Side-chain changes in a nanobody against a Stackebrandtia NUDIX protein

The target was a NUDIX domain-containing protein from Stackebrandtia, possibly a single domain of it, and the binder was a nanobody. All structures and binding outcomes here were predicted by computation, and none came from an assay.

Target sequence: MTNTGLIKHATASAYIFHHDRQHGWRTGLIEHPLLGRWMQAGGHVESDENPEEAALREVAEETGLTGFRRWDPNPSLRVATDDPVVALPCWIMEHRIERDNHLDRPHIHIDHKYVVISDDDSPVTEPAHPFRWWNRTEIEALSTFEDVRQNLLLLFDLLTSHDPTISEKV

Starting nanobody: QVQLVESGGGLVQAGGSLRLSCAASRSVIGIAIIGWYRQAPGKQRELVADITTGGSTKYADSVKGRFTIARDNAKNTAYLQMNSLKPEDTAVYYCNAAADGPYDGSLWGQGTQVTVSS

The two are predicted to dock like this:
């Protein structure tokens, strides 16, 4: 079965991380409302936003967090332009969808994946979905999607090795 | 994991009515897209009706004006009201619940038989 001819929609999501002295690095995940599987925050890119805006909006809406900043471990080019430059996702993946609210037939989500570092671990507003923090060890046995598990394990290792926030004394 | 259980099927004469129910084991009906599908023997399963979390509905052309999908979030149950039934409506009817998100994820009930006699 090929994906040839399937409609593709833009989606955006964010892997959320927080570091504190008590717990070290943890990732914030929402629970899939039907399957009870944990995953990163995310959703469709609306007609009036770009993928970066969608990812950040979905984090705020789904988790209630407000103080966070984007983190990108990849090199980027600087471009000279008068137009706003949209931050690149850390990577893009395609996910096959059998049916959802947008289409009742097979289609593709082009998911733009961002990473954000949260300033704290306390939601300011009520999360739209169950939301919890998980450490690296917990991810290995977590009920989640396999690509989510593998991506999180990679990101934990990258943050530990090149941590943008651990330069301060502990 | 959420389970979906259909009920309300049975044998009915042409022109009659049935109301199918889809009960979820957890409070998810109000946060999922709910669809009713049907499959007649030897046929592919087809969408009959769906209802979004916002309440928008969609119907197959063959059932428009005769079938109505609804949900009751307080009872965690979705319904398919089937009026003016025809023999060609005979099928196993399945409830489907799907979440909106970047990944595929939906649940199916086991189905309930509807048989319309002439």
């Amino acid at each position: 079965m090929t994906n040839t001819g399937l409609i593709k929609h833009a989606t955006a999501s964010a892997y959320i991380f927080h570091h504190d002295r008590q717990h070290g690095w943890r990732t914030g995940l929402i629970e899939h409302p039907l399957l009870g599987r944990w995953m990163q925050a995310g959703g469709h890119v609306e007609s009036d936003e770009n993928p970066e805006e969608a990812a950040l909006r979905e984090v705020a809406e789904e988790t209630g967090l407000t103080g966070f900043r984007r983190w990108d471990p990849n090199p980027s080019l600087r471009v000279a332009t008068d137009d706003p430059v949209v931050a690149l996702p850390c990577w893009i993946m395609e996910h096959r969808i059998e049916r959802d609210n947008h289409l009742d037939r097979p289609h593709i989500h082009i998911d733009h994946k961002y990473v954000v570092i949260s300033d704290d671990d306390s939601p300011v507003t009520e999360p739209a979905h169950p939301f919890r923090w998980w450490n690296r060890t917990e991810i290995e046995a977590l009920s989640t999607f396999e690509d989510v598990r593998q991506n999180l394990l990679l990101l934990f290792d990258l943050l530990t090795s090149h941590d943008p926030t651990i330069s301060e004394k502990v | 994991q959420v389970q979906l259980v259909e009920s309300g099927g049975g044998l009915v004469q042409a022109g009659g009515s049935l109301r199918l129910s889809c009960a979820a084991s957890r409070s998810v009906i109000g946060i999922a897209i709910i669809g009713w599908y049907r499959q007649a023997p030897g046929k592919q399963r087809e969408l009959v009706a769906d209802i979004t979390t916002g309440g928008s509905t969609k119907y197959a052309d063959s059932v428009k004006g005769r079938f109505t999908i609804a949900r009751d979030n307080a009872k965690n149950t979705a319904y398919l009201q089937m009026n003016s039934l025809k023999p060609e409506d005979t099928a196993v009817y399945y409830c489907n619940a799907a979440a909106d998100g970047p990944y595929d994820g939906s649940l199916w009930g086991q189905g309930t038989q509807v048989t319309v006699s002439s």

Residues are numbered sequentially along each chain, not by an antibody scheme. Both chains had a D100 and a D104, so ownership matters.

The starting design laid its CDR3 against the target's strands. Binder Y103 packed on target M39, H95, F145, D147 and V148 and hydrogen-bonded to Q40, K113 and D147, while the backbone of binder G101 and P102 bonded to target H109. Two target loops were also engaged: small and aliphatic binder residues gathered around P33 to L35, and binder I33, Y37, K58 and D104 met the stretch from I97 to D104. Each variant was made from the best design so far, called the parent sequence, and compared with it.

1. The first variant carried I31L, at a CDR1 residue that packed on target P33. Predicted binding was about the same, so the parent sequence stayed. The variant could not be placed confidently on the target, but the two side chains are similar enough that either might serve.

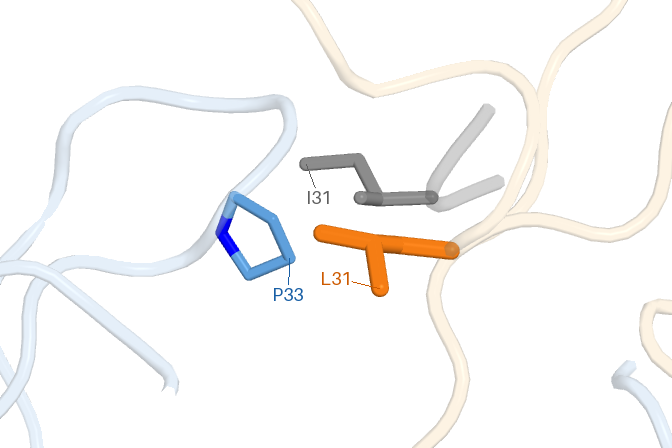
Binder I31L beside target P33, with the old side chain gray, the new one orange and target residues blue. Each close-up shows one of several predicted models, with close polar atoms joined by dashes; the text goes by what most predictions agree on, which may be fewer bonds.

2. I33P, A99R and L107E were made together. I33, in CDR1, had packed on target N101; in CDR3, A99 had touched target L34, and L107 both L34 and L35. The variant came out behind in the prediction and was dropped. Its pose was uncertain. Charges beside the target's leucines may have been unwelcome, though the proline could also have contributed.

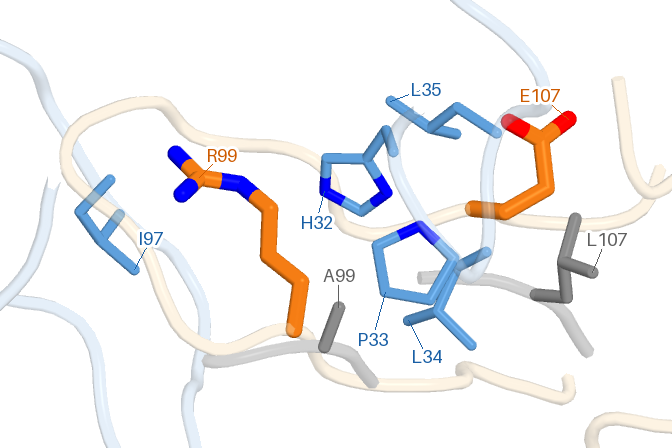
Binder A99R and L107E with target H32, P33, L34, L35 and I97.

3. D100G removed a CDR3 aspartate that hydrogen-bonded to target H44 but lay near the like charge of target D100. The prediction hardly moved, and the aspartate was retained. Glycine only grazed target H32 and N101, and binder Y103 lost its bond to target Q40. Relief from repulsion may have balanced the lost hydrogen bonds.

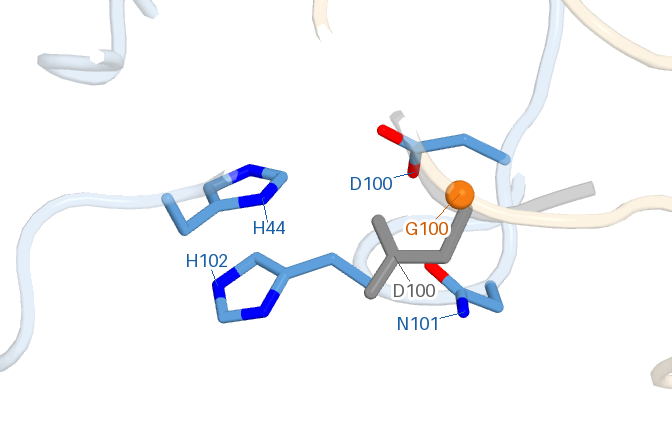
Binder D100G with target H44, D100, N101 and H102.

4. In CDR2, K58Y replaced a lysine that formed a salt bridge with target D104. This variant was expected to bind about as well as the parent sequence and was not adopted. No reliable pose showed what the tyrosine did, but the result suggested that the salt bridge was dispensable.

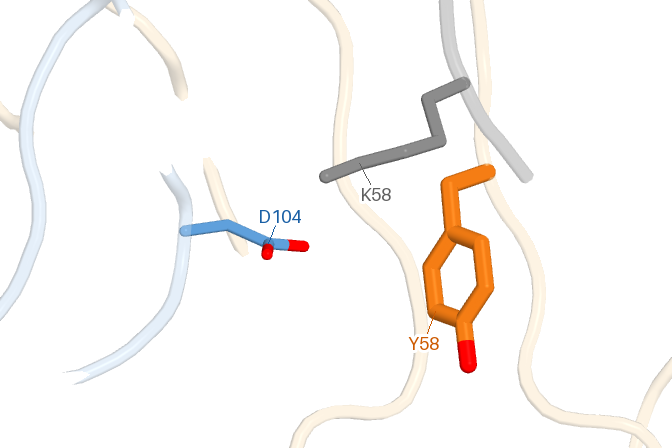
Binder K58Y beside target D104.

5. P102I altered the CDR3 proline that packed on target M39 and bonded through its backbone to H109. The replacement was predicted to boost binding, and this variant became the parent sequence. Isoleucine kept both interactions and also reached target S13, G42 and D111. Its branched side chain probably filled space against the strands that the compact proline ring had left open.

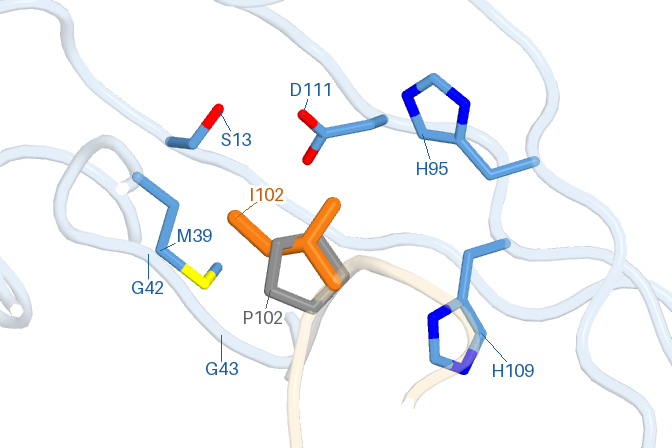
Binder P102I among target S13, M39, G42, G43, H95, H109 and D111.

6. Binder D104, in CDR3, packed on target I97 and E98 and hydrogen-bonded to the E98 backbone. With D104W, predicted binding was much weaker, and the variant was discarded. No dependable pose emerged. Tryptophan is far bulkier and cannot accept a hydrogen bond as a carboxylate does, so either size or chemistry could have been responsible.

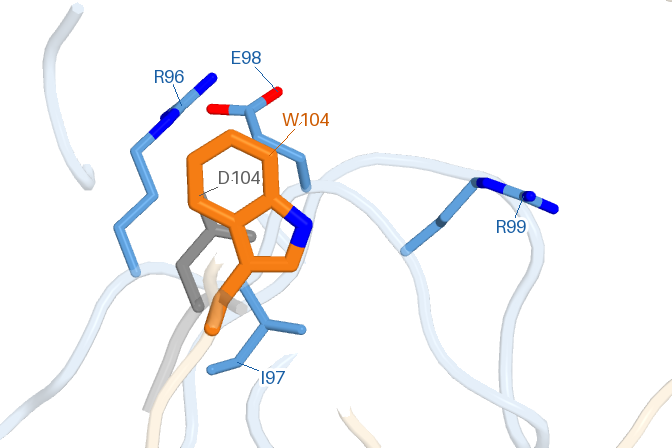
Binder D104W with target R96, I97, E98 and R99.

7. The next variant combined K58R, at the salt bridge to target D104, with N96Y and A99R in CDR3. N96 had hydrogen-bonded to target R99, and A99 had rested on target L34. It was expected to be a weaker binder and was set aside. Its placement was unresolved. A99R had now appeared in two losing variants, hinting that arginine suited the L34 surface poorly, but it was never tested alone.

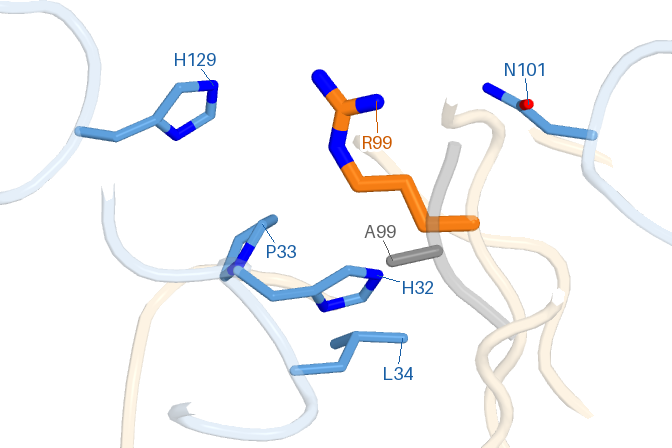
Binder A99R with target H32, P33, L34, N101 and H129.

8. N96E, Y103H and D104V all fell in CDR3. N96 had bonded to target R99, Y103 had occupied the site around target M39, K113 and F145, and D104 had held the target E98 backbone. The variant came out far behind in the prediction, leaving the parent sequence in place. There was no trustworthy pose to inspect. Histidine probably lacked the reach of tyrosine's hydroxyl, and valine's side chain cannot hydrogen-bond, but their effects could not be separated.

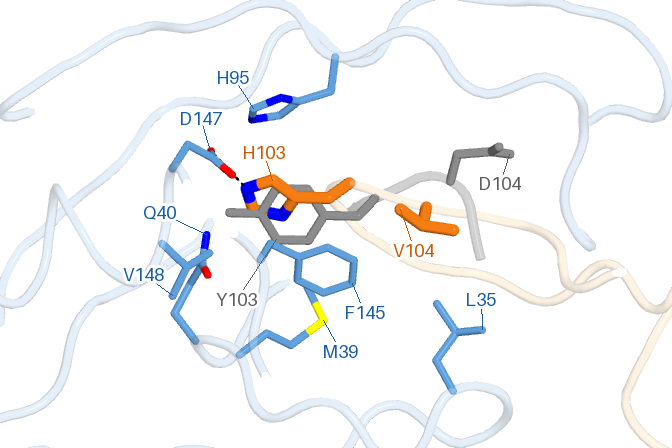
Binder Y103H and D104V with target L35, M39, Q40, H95, F145, D147 and V148.

9. D50A in CDR2 was paired with A98E and S106W in CDR3. D50 formed a salt bridge with target R99 while lying near the acidic target D104; A98 brushed target L34, R99 and N101, and S106 brushed L35. Together they were predicted to diminish binding greatly, and none was kept. The complex could not be modelled with confidence. Enlarging two small residues may have crowded the target's loops.

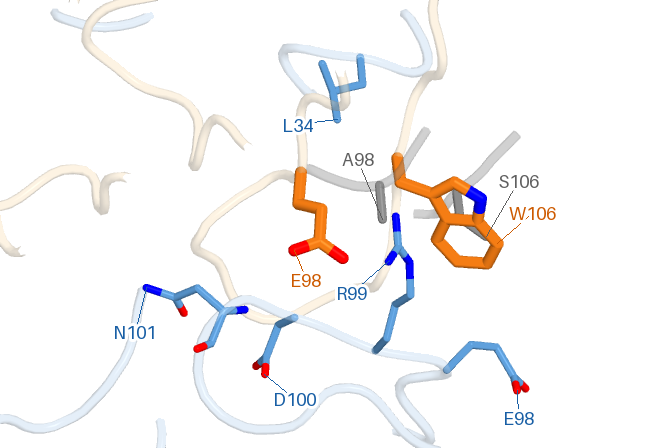
Binder A98E and S106W with target L34, E98, R99, D100 and N101.

10. I33R changed the CDR1 isoleucine, which in this parent sequence packed on target R99 and N101. The variant was expected to be a much stronger binder and was carried forward. Arginine packed along target R99, D100, N101 and D104 and hydrogen-bonded to the backbone of D100 and N101. Binder T53 also gained bonds to target N101, and binder Q1 settled on target L35. A long hydrogen-bond donor apparently suited this acidic loop well enough to outweigh the nearby positive charge of target R99.

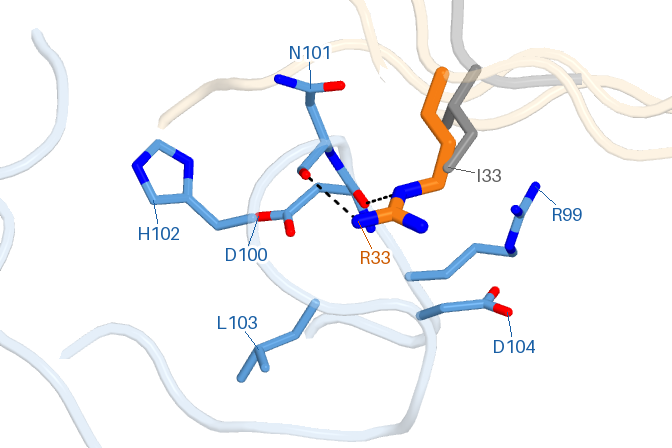
Binder I33R along the target loop of R99, D100, N101, H102, L103 and D104.

11. S106A trimmed a CDR3 serine in faint contact with target L35 and R99. Predicted binding was essentially unchanged, and serine stayed. Alanine still just reached target L35, so the hydroxyl seemed to have contributed little.

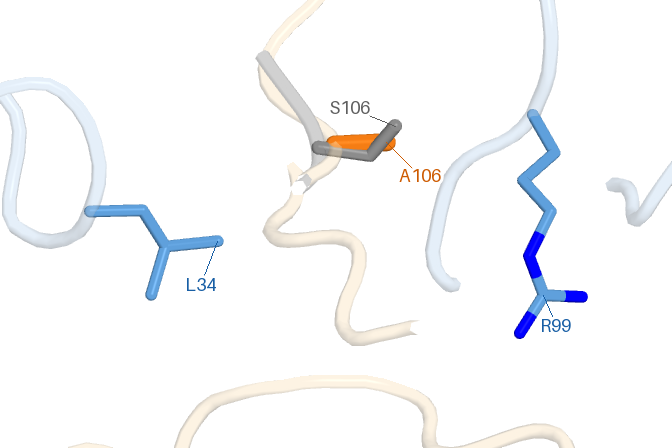
Binder S106A with target L34 and R99.

12. R26G and R33L in CDR1 accompanied I102R in CDR3. R26 had a salt bridge with target E31, R33 gripped the backbone of target D100 and N101, and I102 lay against target S13, G42, G43 and D111. Predicted binding was far weaker, and the variant was rejected. Glycine made no stable contact, leucine packed without hydrogen bonds, and binder T53 lost target N101. R102 formed a salt bridge with target E62 and bonded to the backbone of Q40 and G42, but the bond to H109 disappeared. These new polar contacts evidently did not compensate for the combined losses.

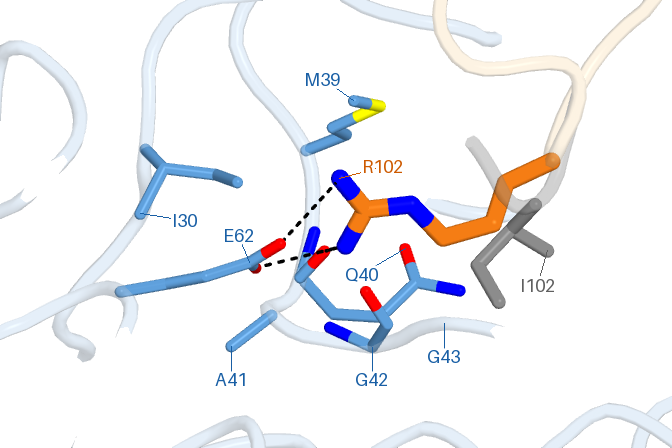
Binder I102R with target I30, M39, Q40, A41, G42, G43 and E62.

13. A98Y enlarged a CDR3 alanine that now packed on target R99 and D100. It was predicted to diminish binding, so alanine remained. Tyrosine packed only on R99. Although binder R33 gained a salt bridge with target D104, binder Q1 lost target L35, V2 lost its backbone bond to target L34, and Y37 lost target R99. The ring probably nudged the nanobody out of its close fit.

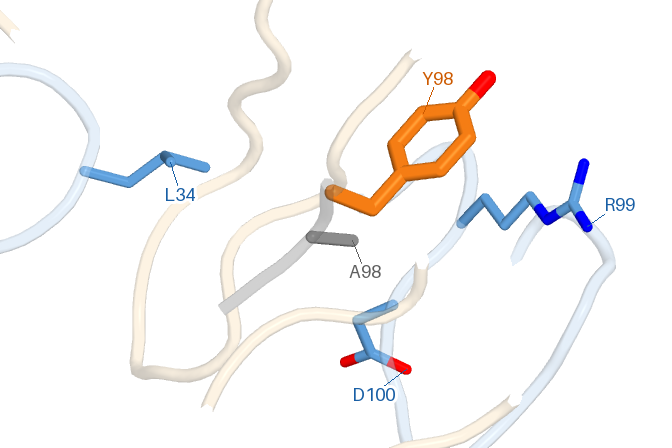
Binder A98Y with target L34, R99 and D100.

14. R33P, A99S and I102P replaced the arginine bonded to the target's D100 and N101 backbone, the alanine on target L34 and the isoleucine against the target's strands. This variant came out far behind in the prediction and went no further. P33 in the binder merely packed on target N101, and binder T53 lost its bonds there. S99 bonded to target H32, while P102 kept the H109 bond but missed target S13. Undoing two earlier gains was the likeliest cause, and the serine's role remained unknown.

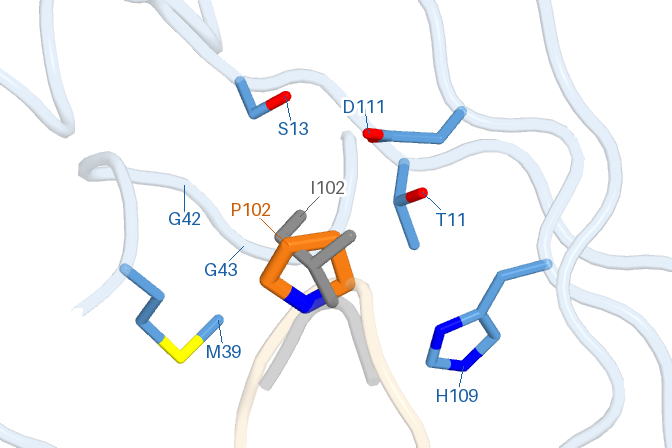
Binder I102P among target T11, S13, M39, G42, G43, H109 and D111.

15. Further along CDR3 came D104L, G105A and L107G. D104 bonded to the target E98 backbone, G105 skimmed target H32, L34 and L35, and L107 packed on both leucines. The result was expected to be a much weaker binder, and the parent sequence stood. L104 still packed on target I97 and E98 but made no hydrogen bond. A105 packed on target H32 and L35, whereas G107 had no lasting contact. Losing both a polar anchor and hydrophobic cover probably outweighed the added methyl group.

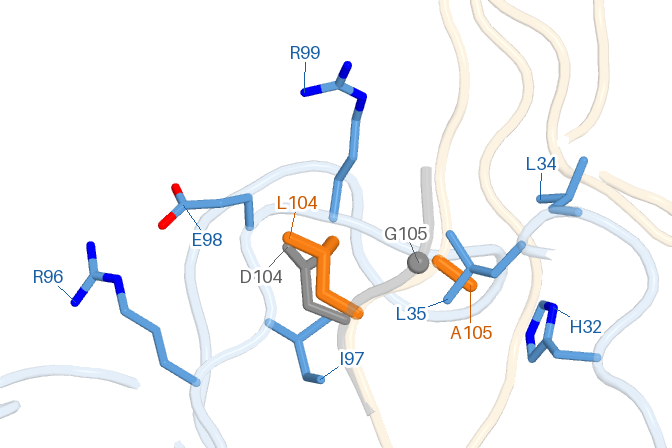
Binder D104L and G105A with target H32, L34, L35, R96, I97, E98 and R99.

16. G35K, T53V and D104Y touched all three CDRs. G35 lay at the edge of target R99, T53 hydrogen-bonded to target N101, and D104 to the target E98 backbone. Predicted binding was much weaker, and the replacements were abandoned. The pose was too uncertain to read. Lysine may have been repelled by target R99, valine lacked threonine's hydroxyl, and binder D104 had again been removed, so no single cause could be assigned.

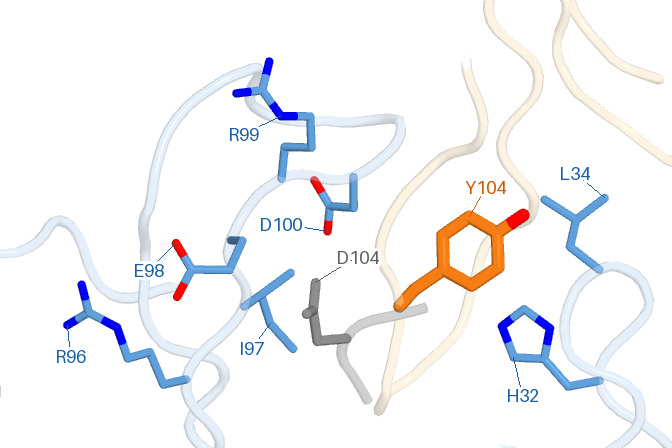
Binder D104Y with target H32, L34, R96, I97, E98, R99 and D100.

17. D50H in CDR2 joined S106Q and L107I in CDR3. D50 had bridged to target R99 while sitting near target D104, S106 had scarcely reached target L35 and R99, and L107 had packed on target L34 and L35. The variant came out ahead in the prediction and became the parent sequence. H50 packed on target D104, Q106 packed on and hydrogen-bonded to target R99, and I107 kept L34. Binder N96 lost its bond to R99, and binder D100 gained packing on target H102. Removing an acid from beside target D104 while giving R99 a new partner may have helped, though no replacement was isolated.

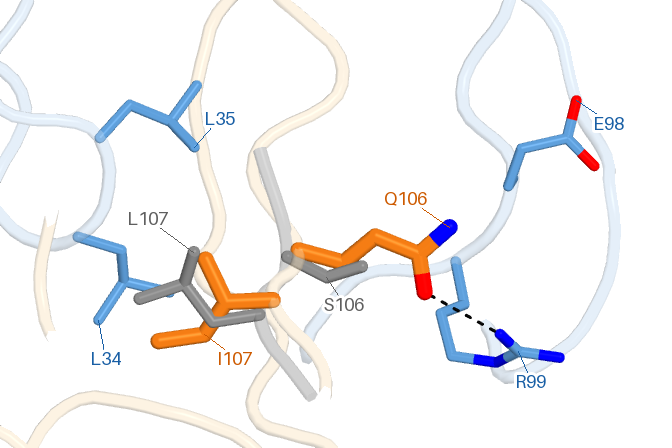
Binder S106Q and L107I with target L34, L35, E98 and R99.

The best design overall carried I33R, D50H, P102I, S106Q and L107I. It was expected to be a much stronger binder than the starting design, and its interface was modelled with confidence.

Final nanobody: QVQLVESGGGLVQAGGSLRLSCAASRSVIGIARIGWYRQAPGKQRELVAHITTGGSTKYADSVKGRFTIARDNAKNTAYLQMNSLKPEDTAVYYCNAAADGIYDGQIWGQGTQVTVSS

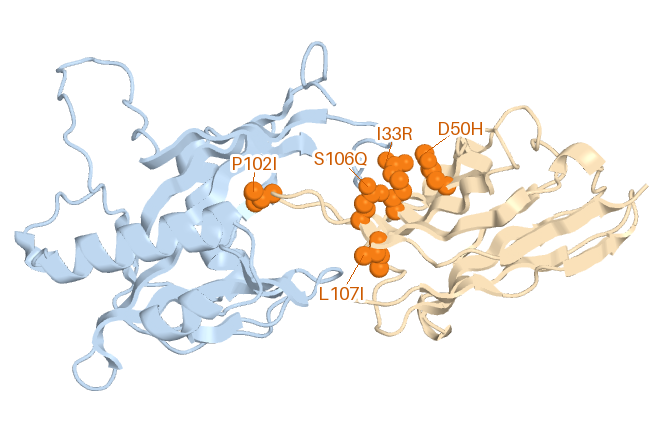
The final complex, with the target pale blue, the binder pale orange and side chains that differ from the start as orange spheres.

Against this target, the predictions favor a CDR3 anchored at three neighboring positions. Binder 102 suits a branched hydrophobic residue against target S13, M39 and G42, with its backbone bonded to H109. Tyrosine at 103 supplies both packing and hydrogen bonds, although it was only replaced in combination. Aspartate at 104 holds the target E98 backbone, and every variant without it fell far behind.

Along the target's R99 to D104 loop, the predictions favor arginine at binder 33, the largest gain from a single replacement, supported by T53. Histidine at 50, glutamine at 106 and isoleucine at 107 are favored as a set, with 107 keeping hydrophobic cover on target L34. The individual replacements tried at binder 31, 58 and 100 made little difference. The predictions argue against bulk at binder 98 or 104 and, less firmly, against charges facing target L34 and L35, or trading the existing fit for a new salt bridge.